The target is an HTH arsR-type domain-containing protein from Pseudomonadota.

Target sequence: MFFLRSLAEQVRRLEKKVEREKLVLASLPELSLQIVEMVRERGRTTMSEIVQVTGANRNTIKHHLRNLVERGHLGQQGSGRGVWYEMR

Starting nanobody sequence: QVQLVESGGGSVQAGGSLRLSCAASGKTSSISTVGWFRQAPGKEREGVAALFRSLEVPYYADSVKGRFTVSLDNAKNTVYLQMNSLKPEDTALYYCAAIGRSARDRLDPESYAYWGQGTQVTVSA

A model of the two together, with the target as the first chain:
Amino acid sequence: MFFLRSLAEQVRRLEKKVEREKLVLASLPELSLQIVEMVRERGRTTMSEIVQVTGANRNTIKHHLRNLVERGHLGQQGSGRGVWYEMR
Amino acid sequence: QVQLVESGGGSVQAGGSLRLSCAASGKTSSISTVGWFRQAPGKEREGVAALFRSLEVPYYADSVKGRFTVSLDNAKNTVYLQMNSLKPEDTALYYCAAIGRSARDRLDPESYAYWGQGTQVTVSA
């Protein structure tokens, strides 16, 4: 048997989760924030697009992307040259 | 050209609350960050809170964490500073400010290009 919560309570819990997530984003480096902004604006992004927009080198971007995926901010999809990133 | 107008200042007793508003007009689509700063008489202007608008990511000075909350009303181009559990040391002239470009230190007043005229907050013991 499971218990259902009221819709109002579920909305309130979601709002608190979103607020906590925003505080976590504040700890990110500037390049990481730029990448997250790109993904939210575009729906998804690739390494090539990030290089083009930010001007940062690929190895630096790889480090930020790995951290963003590991921390749960982004999801990585596809493989090889078809890899792309989206909001998790 | 961006214009910023603060409002909501006033006098309250310690432990009280106030909400400041920063209404932006002009080329507001170019604003990446809105910041709140304060200056007490004889002291340097200091960063209080800031909001990276596109992601609504907040930044706070250690002295106000847990007491102050920054938020955005996109429809009104207005950023709010909710100040709870106010203390006498929060007494100051409060300014809002805006950056057109991203900056590494969103609590550093030297990073900001546009400034409001300020609104006074006075907290009595």

All structures and binding effects here are computed rather than measured, and they may be mistaken.

Introducing isoleucine 99 to arginine in the binder's CDR3 (numbering is sequential along each chain) is predicted to raise binding. The isoleucine has no steady contact with the target, whereas the longer, positively charged arginine forms a salt bridge with target Glu30. Binder Phe52 also gains contact with target Glu30 and Gln34, and binder Arg101 pairs with target Glu37, while binder Pro58 leaves target Lys22. Matching an acidic patch with positive charge probably contributes to the gain. This variant becomes the incumbent, the design on which the next mutation is made.

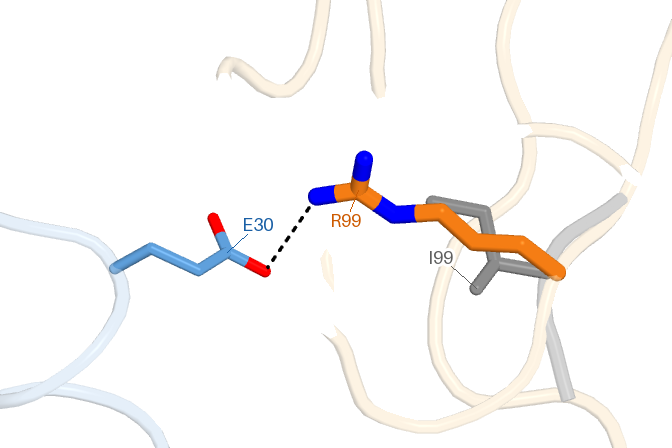
Isoleucine 99 (gray) to arginine (orange), with target Glu30 (blue) and the old binder laid onto the new pose. Dashes in these pictures mark polar contacts in a single prediction; the text follows the consensus of the predictions, so the two can differ.

In terms of predicted binding, serine 54 to lysine in CDR2 is a step backward from the incumbent. The serine rests against target Glu37 and hydrogen bonds to it. The lysine still touches Glu37 but directs its charge to target Glu41, and that salt bridge apparently does not repay the lost hydrogen bond. The incumbent stands.

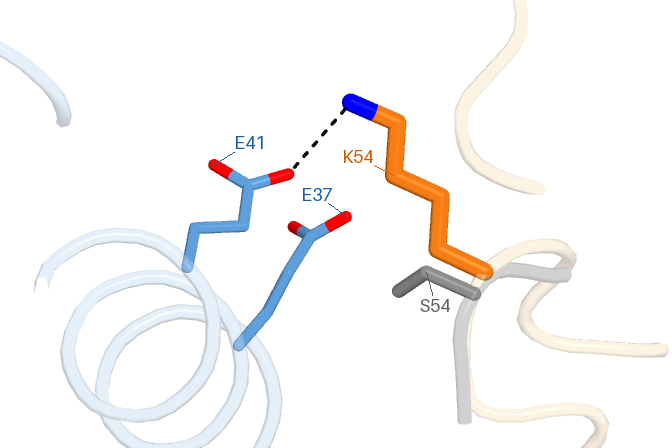
Serine 54 to lysine, with target Glu37 and Glu41.

The variant carrying arginine 106 to phenylalanine in CDR3 is modelled as a compromised binder. The arginine hydrogen bonds to the backbone of target Leu28 and forms a salt bridge with target Glu30. Phenylalanine lies against target Glu30 and Leu33 but can make neither polar interaction. Binder Tyr59 picks up a bond to the Leu28 backbone, while binder Arg101 loses touch with target Val53. Nonpolar contact seems a poor exchange here, and Arg106 stays.

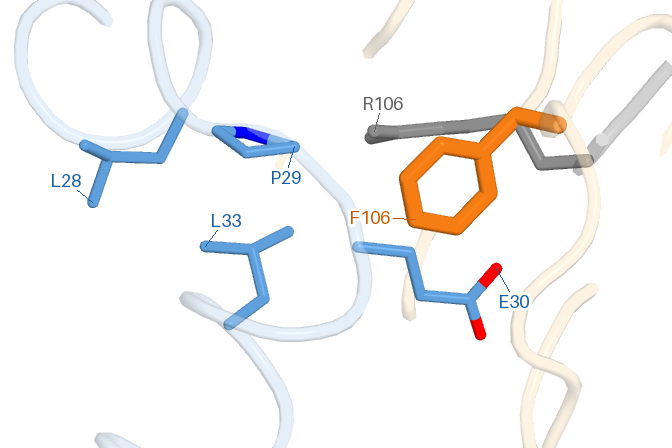
Arginine 106 to phenylalanine, with target Leu28, Pro29, Glu30 and Leu33.

Introducing valine 57 to alanine in CDR2 is expected to leave binding about where it is. The valine sits on a hydrophobic patch formed by target Leu25, Ala26 and Leu33. The smaller alanine still reaches both leucines, and binder Pro58 takes over the contact with Ala26. The patch thus remains covered by nonpolar groups, which may explain the tolerance. With no clear gain, the incumbent keeps its valine.

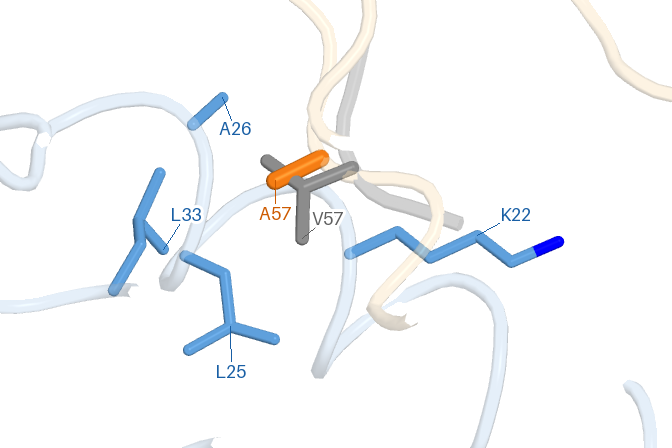
Valine 57 to alanine, with target Lys22, Leu25, Ala26 and Leu33.

For computed binding, serine 32 to leucine in CDR1 is an improvement over the incumbent. The serine makes no lasting target contact, but leucine extends far enough to lean on target Gln34. CDR3 contacts change too: binder Ser102 meets target Glu30, and binder Ala103 gains a backbone hydrogen bond with that residue. In exchange, Ser102 loses a backbone hydrogen bond with Gln34, and binder Arg101 lets go of target Glu37 and Val53. The benefit could come from the added nonpolar surface, the rearrangement or both. Leu32 joins Arg99 in the incumbent.

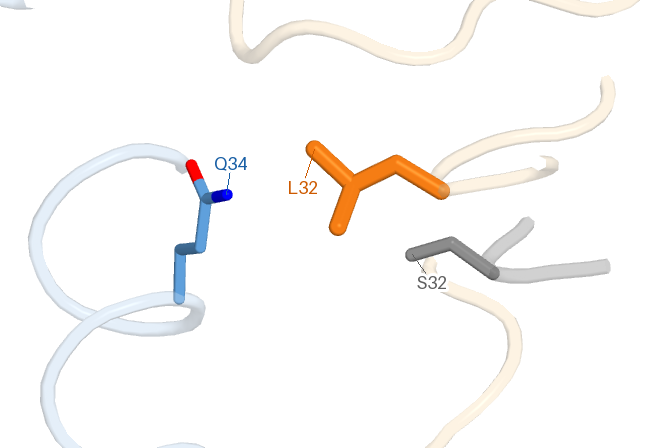
Serine 32 to leucine, with target Gln34.

The variant with arginine 99 to tryptophan behaves in the prediction as a severely compromised binder. The arginine supplies a salt bridge to target Glu30, which a bulky, neutral ring cannot form. The variant cannot be placed reliably on the target, so there are no new contacts to interpret. Lost charge and poor fit are both plausible causes, and the mutation is dropped.

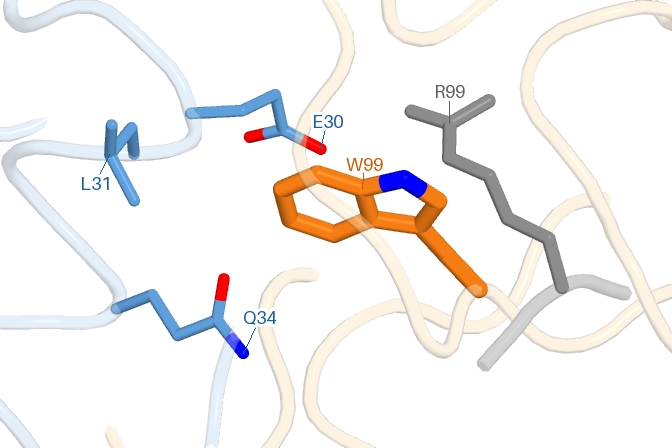
Arginine 99 to tryptophan, with target Glu30, Leu31 and Gln34.

Introducing arginine 99 to proline is predicted to lower binding. The salt bridge to target Glu30 disappears, and proline finds no stable partner in its place. Over in CDR2, binder Glu56 and Pro58 gain contacts with target Lys22 and binder Tyr59 meets target Ala26, while binder Val57 slips off target Leu33. The missing charge is the simplest explanation, although proline may also constrain the loop's backbone. Arg99 is retained.

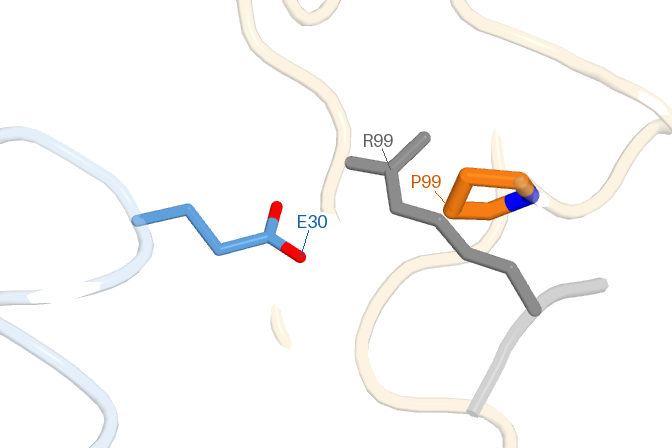
Arginine 99 to proline, with target Glu30.

In terms of modelled binding, valine 57 to threonine is a large step backward. Both side chains touch target Leu25, Ala26 and Leu33, so the contacts alone do not explain it. Threonine has nearly the shape of valine, but with a hydroxyl replacing a methyl, and removing water from a hydroxyl is costly when it gains no partner. Since alanine is tolerated in the earlier trial, nonpolar character seems to matter more here than size. The incumbent is unchanged.

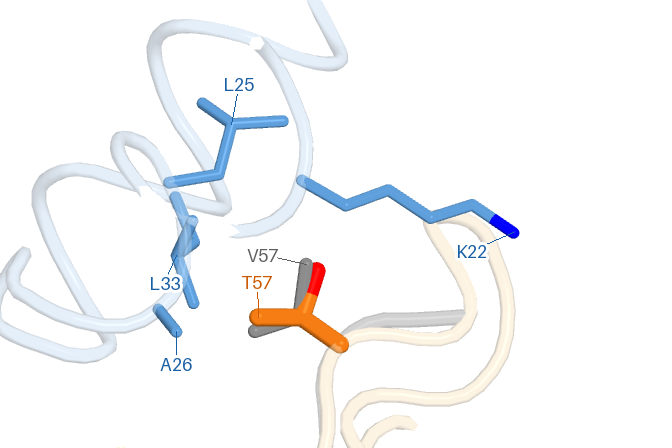
Valine 57 to threonine, with target Lys22, Leu25, Ala26 and Leu33.

The variant carrying phenylalanine 52 to leucine in CDR2 is computed to be a much poorer binder. The phenylalanine ring lies across target Glu30, Leu33 and Gln34, on neighbouring turns of a helix. With leucine, no dependable arrangement of the complex emerges. Leucine is also hydrophobic, so the loss suggests that the ring's breadth and flatness matter. Phe52 stays.

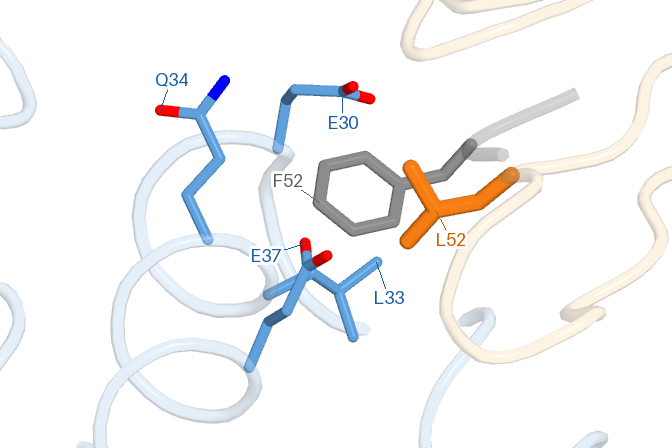
Phenylalanine 52 to leucine, with target Glu30, Leu33, Gln34 and Glu37.

Introducing arginine 106 to lysine is expected to weaken binding. In this incumbent, the arginine hydrogen bonds to the backbone of target Leu28 and rests against target Glu30. Lysine bonds to the backbones of target Ala26 and Leu28 but gives up Glu30. Positive charge alone therefore seems insufficient, and arginine's broad guanidinium group may be what lets it engage Leu28 and Glu30 together. The mutation is set aside.

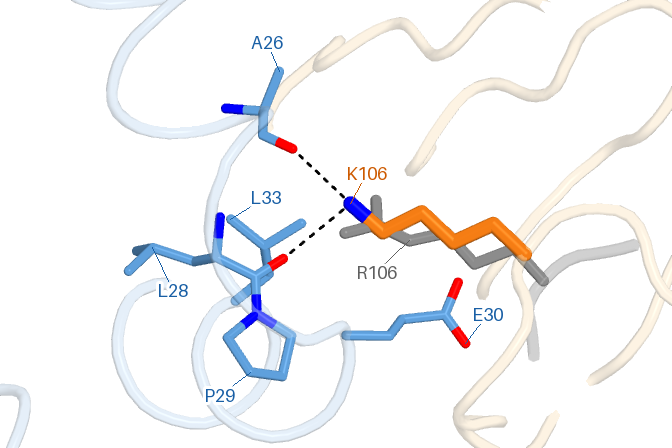
Arginine 106 to lysine, with target Ala26, Leu28, Pro29, Glu30 and Leu33.

As for predicted binding, serine 54 to lysine, now made with Leu32 present, is an improvement over the incumbent. Here the serine only touches target Glu37, so it has no hydrogen bond to lose. The lysine keeps that contact and forms its salt bridge with Glu37 rather than target Glu41. The two trials of this mutation differ only at binder position 32, which shows how one substitution can reverse the computed effect of another. Binder Arg101's release of Glu37 may have freed that charge for the lysine. Lys54 is carried forward with Leu32 and Arg99.

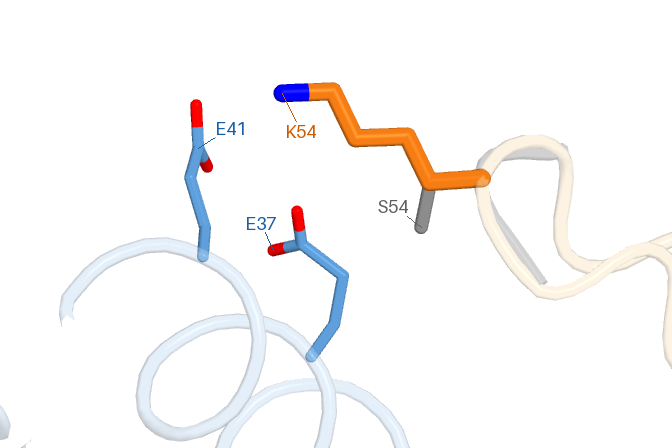
Serine 54 to lysine, with target Glu37 and Glu41.

The variant with phenylalanine 52 to leucine, built on this new incumbent, is modelled as a compromised binder. The ring spans target Glu30, Leu33, Gln34 and Glu37, while leucine reaches only Glu30 and Leu33. Binder Lys54 also loses its salt bridge to Glu37, although binder Leu55 gains contact with target Arg40. The ring probably both covers the helix and helps position its neighbours, and the incumbent keeps it.

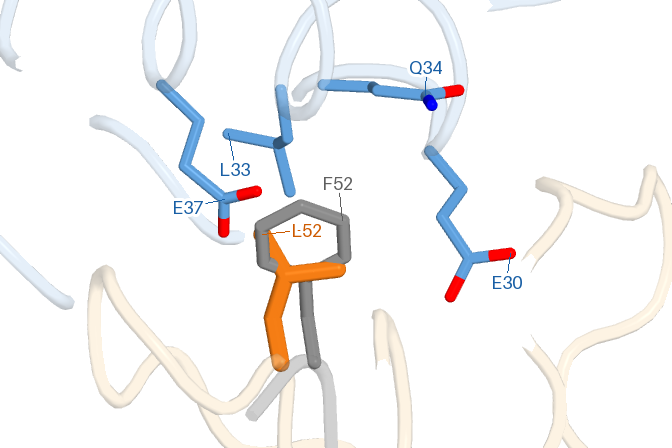
Phenylalanine 52 to leucine, with target Glu30, Leu33, Gln34 and Glu37.

Introducing leucine 55 to tyrosine in CDR2 is predicted to lower binding sharply. The leucine nestles against target Leu33 and Glu37. Tyrosine leaves Leu33 and spreads over target Leu25, Val36, Glu37 and Arg40. Meanwhile, Glu37 loses its contact with binder Phe52 and its salt bridge with binder Lys54. The larger side chain touches more of the target, but apparently at the expense of more valuable interactions. Leu55 remains.

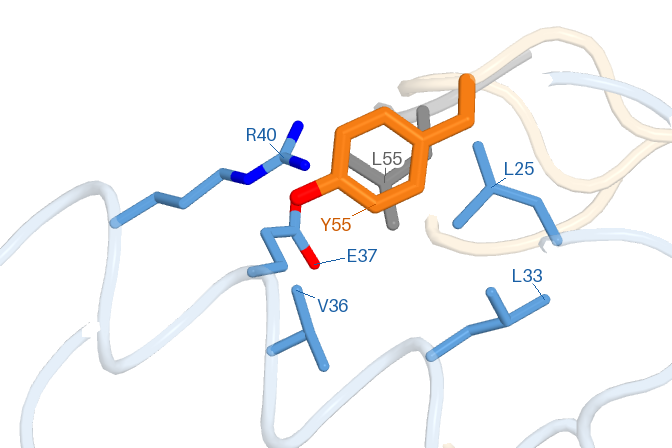
Leucine 55 to tyrosine, with target Leu25, Leu33, Val36, Glu37 and Arg40.

In terms of computed binding, serine 102 to valine in CDR3 is neither a gain nor a loss. The serine touches target Glu30 and Leu31, and valine keeps both while adding target Gln34. The serine hydroxyl thus appears dispensable, and the extra contact seems to be worth little. The incumbent stays as it is.

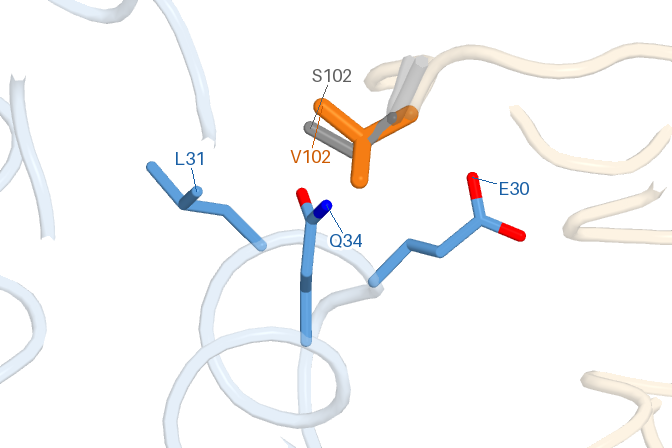
Serine 102 to valine, with target Glu30, Leu31 and Gln34.

The variant carrying arginine 99 to proline, this time alongside Lys54, is again predicted to be a weaker binder. Proline holds no steady target contact, and the salt bridge to target Glu30 is lost. Binder Leu55, Glu56 and Tyr59 gain contacts with target Arg40, Lys22 and Ala26, respectively, without making up the difference. Added positive charge at position 54 does not seem to replace a partner for Glu30, and Arg99 stays.

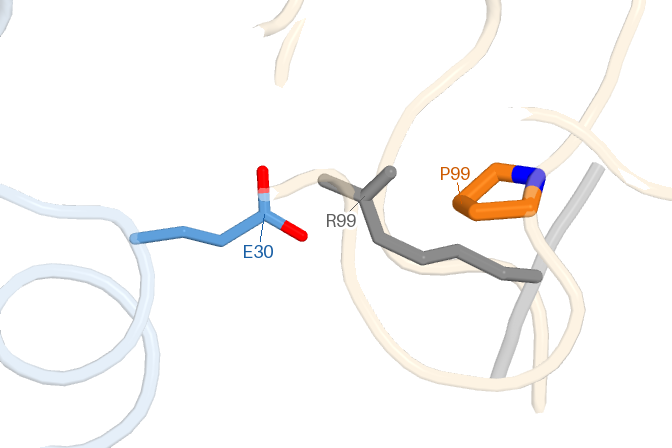
Arginine 99 to proline, with target Glu30.

Introducing serine 102 to threonine is expected to leave binding essentially unchanged. Like valine, threonine preserves the contacts with target Glu30 and Leu31 and adds target Gln34. Valine and threonine fare alike here, in contrast to position 57, which suggests that a hydroxyl's cost depends on its surroundings. The incumbent keeps Ser102.

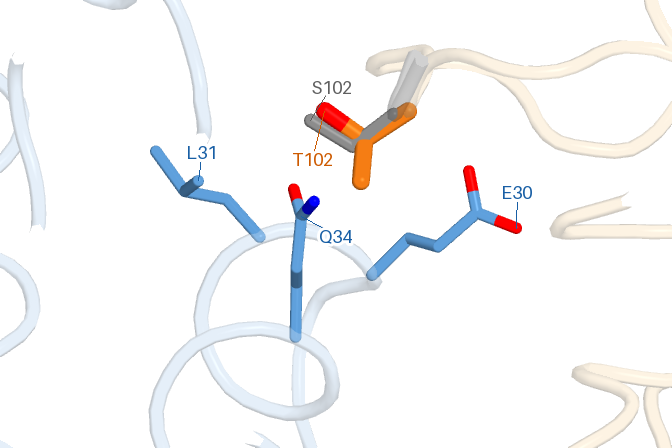
Serine 102 to threonine, with target Glu30, Leu31 and Gln34.

For modelled binding, alanine 103 to valine in CDR3 is about level with the incumbent. Either residue makes a backbone hydrogen bond with target Glu30, and valine's extra carbons find no new contact. The interaction probably depends little on which of these side chains is present. The mutation is not carried forward.

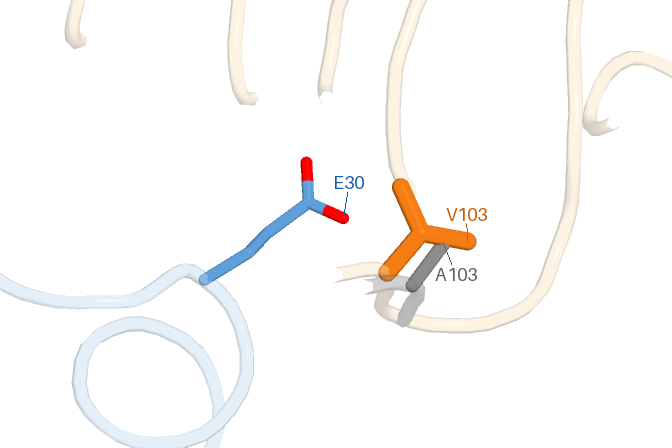
Alanine 103 to valine, with target Glu30.

The variant with leucine 55 to alanine is computed to be a poorer binder. Alanine still touches target Glu37 but no longer reaches target Leu33. Next door, binder Lys54 loses its hold on Glu37, salt bridge included, and settles against target Glu41. Both alanine and tyrosine give up Leu33 and disturb that bridge, so leucine's intermediate size appears to suit the site. It is retained.

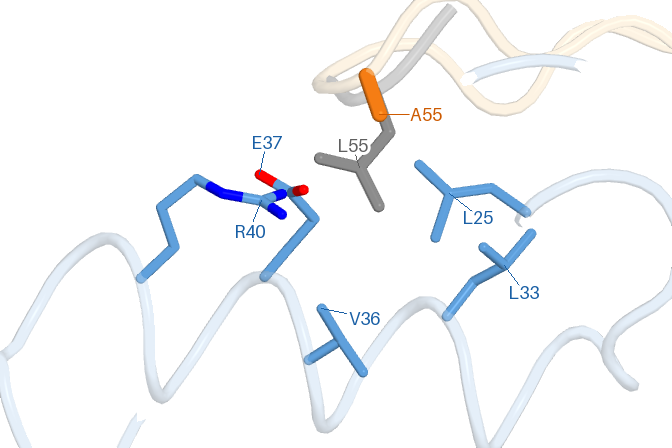
Leucine 55 to alanine, with target Leu25, Leu33, Val36, Glu37 and Arg40.

Introducing arginine 106 to tyrosine is predicted to reduce binding greatly. Tyrosine stays against target Glu30 but loses the hydrogen bond to the backbone of target Leu28. The change spreads: binder Phe52, Val57 and Ser102 lose contact with target Gln34, Leu33 and Glu30, respectively, while CDR2 gains contacts with target Lys22, Ala26 and Val36. Arg106 may therefore help seat the whole binder, and the incumbent keeps it.

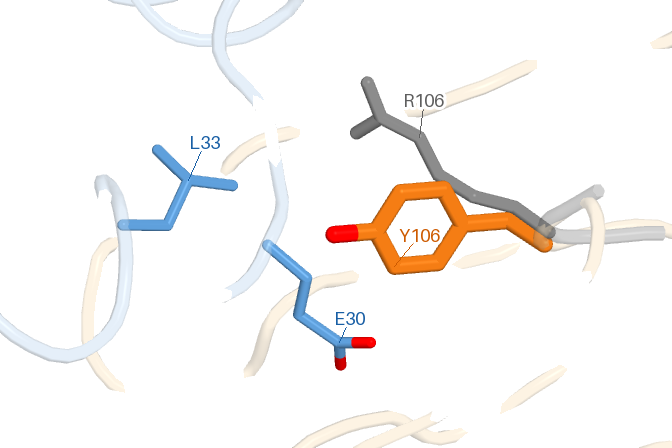
Arginine 106 to tyrosine, with target Glu30 and Leu33 and the old binder laid onto the new pose.

The best design overall combines serine 32 to leucine, serine 54 to lysine and isoleucine 99 to arginine. It is predicted to bind far better than the starting nanobody, and its interface is modelled with confidence.

Final sequence: QVQLVESGGGSVQAGGSLRLSCAASGKTSSILTVGWFRQAPGKEREGVAALFRKLEVPYYADSVKGRFTVSLDNAKNTVYLQMNSLKPEDTALYYCAARGRSARDRLDPESYAYWGQGTQVTVSA

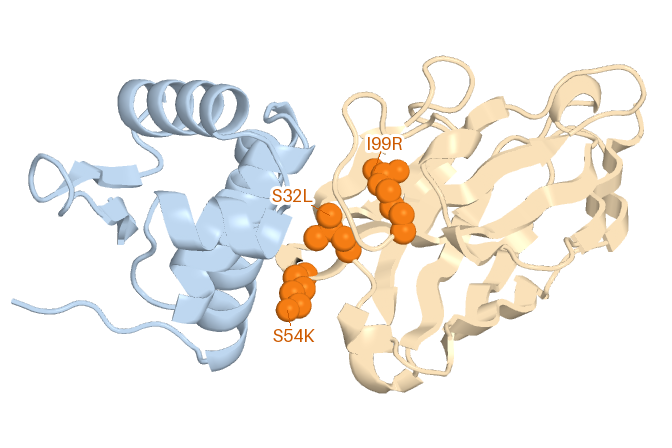
The whole final complex, with the target pale blue, the binder pale orange and the side chains that differ from the start as orange spheres.

The predictions favor a binder that meets the target's acidic helix with well-placed positive charges. Target Glu30 is the hub: it forms a salt bridge with binder Arg99, hydrogen bonds with binder Thr33 and Ala103, and touches binder Arg106, which also bonds to the target's Leu28 backbone. Arginine is preferred over every alternative tried at 99 and 106, including lysine at 106. Lysine at binder position 54 is favored when it pairs with target Glu37, as it does with Leu32 present.

Alongside these charges, the predictions favor closely fitting nonpolar side chains on the binder: phenylalanine at 52 across the helix, leucine at 55 against target Leu33 and Glu37, valine or alanine at 57 on the patch around target Leu25 and Leu33, and leucine at 32 against target Gln34. Binder positions 102 and 103 accept the small substitutions tried without clear benefit. The changes to avoid are removing either key arginine, replacing the ring at 52 with leucine, making 55 much larger or smaller, and putting a hydroxyl at 57.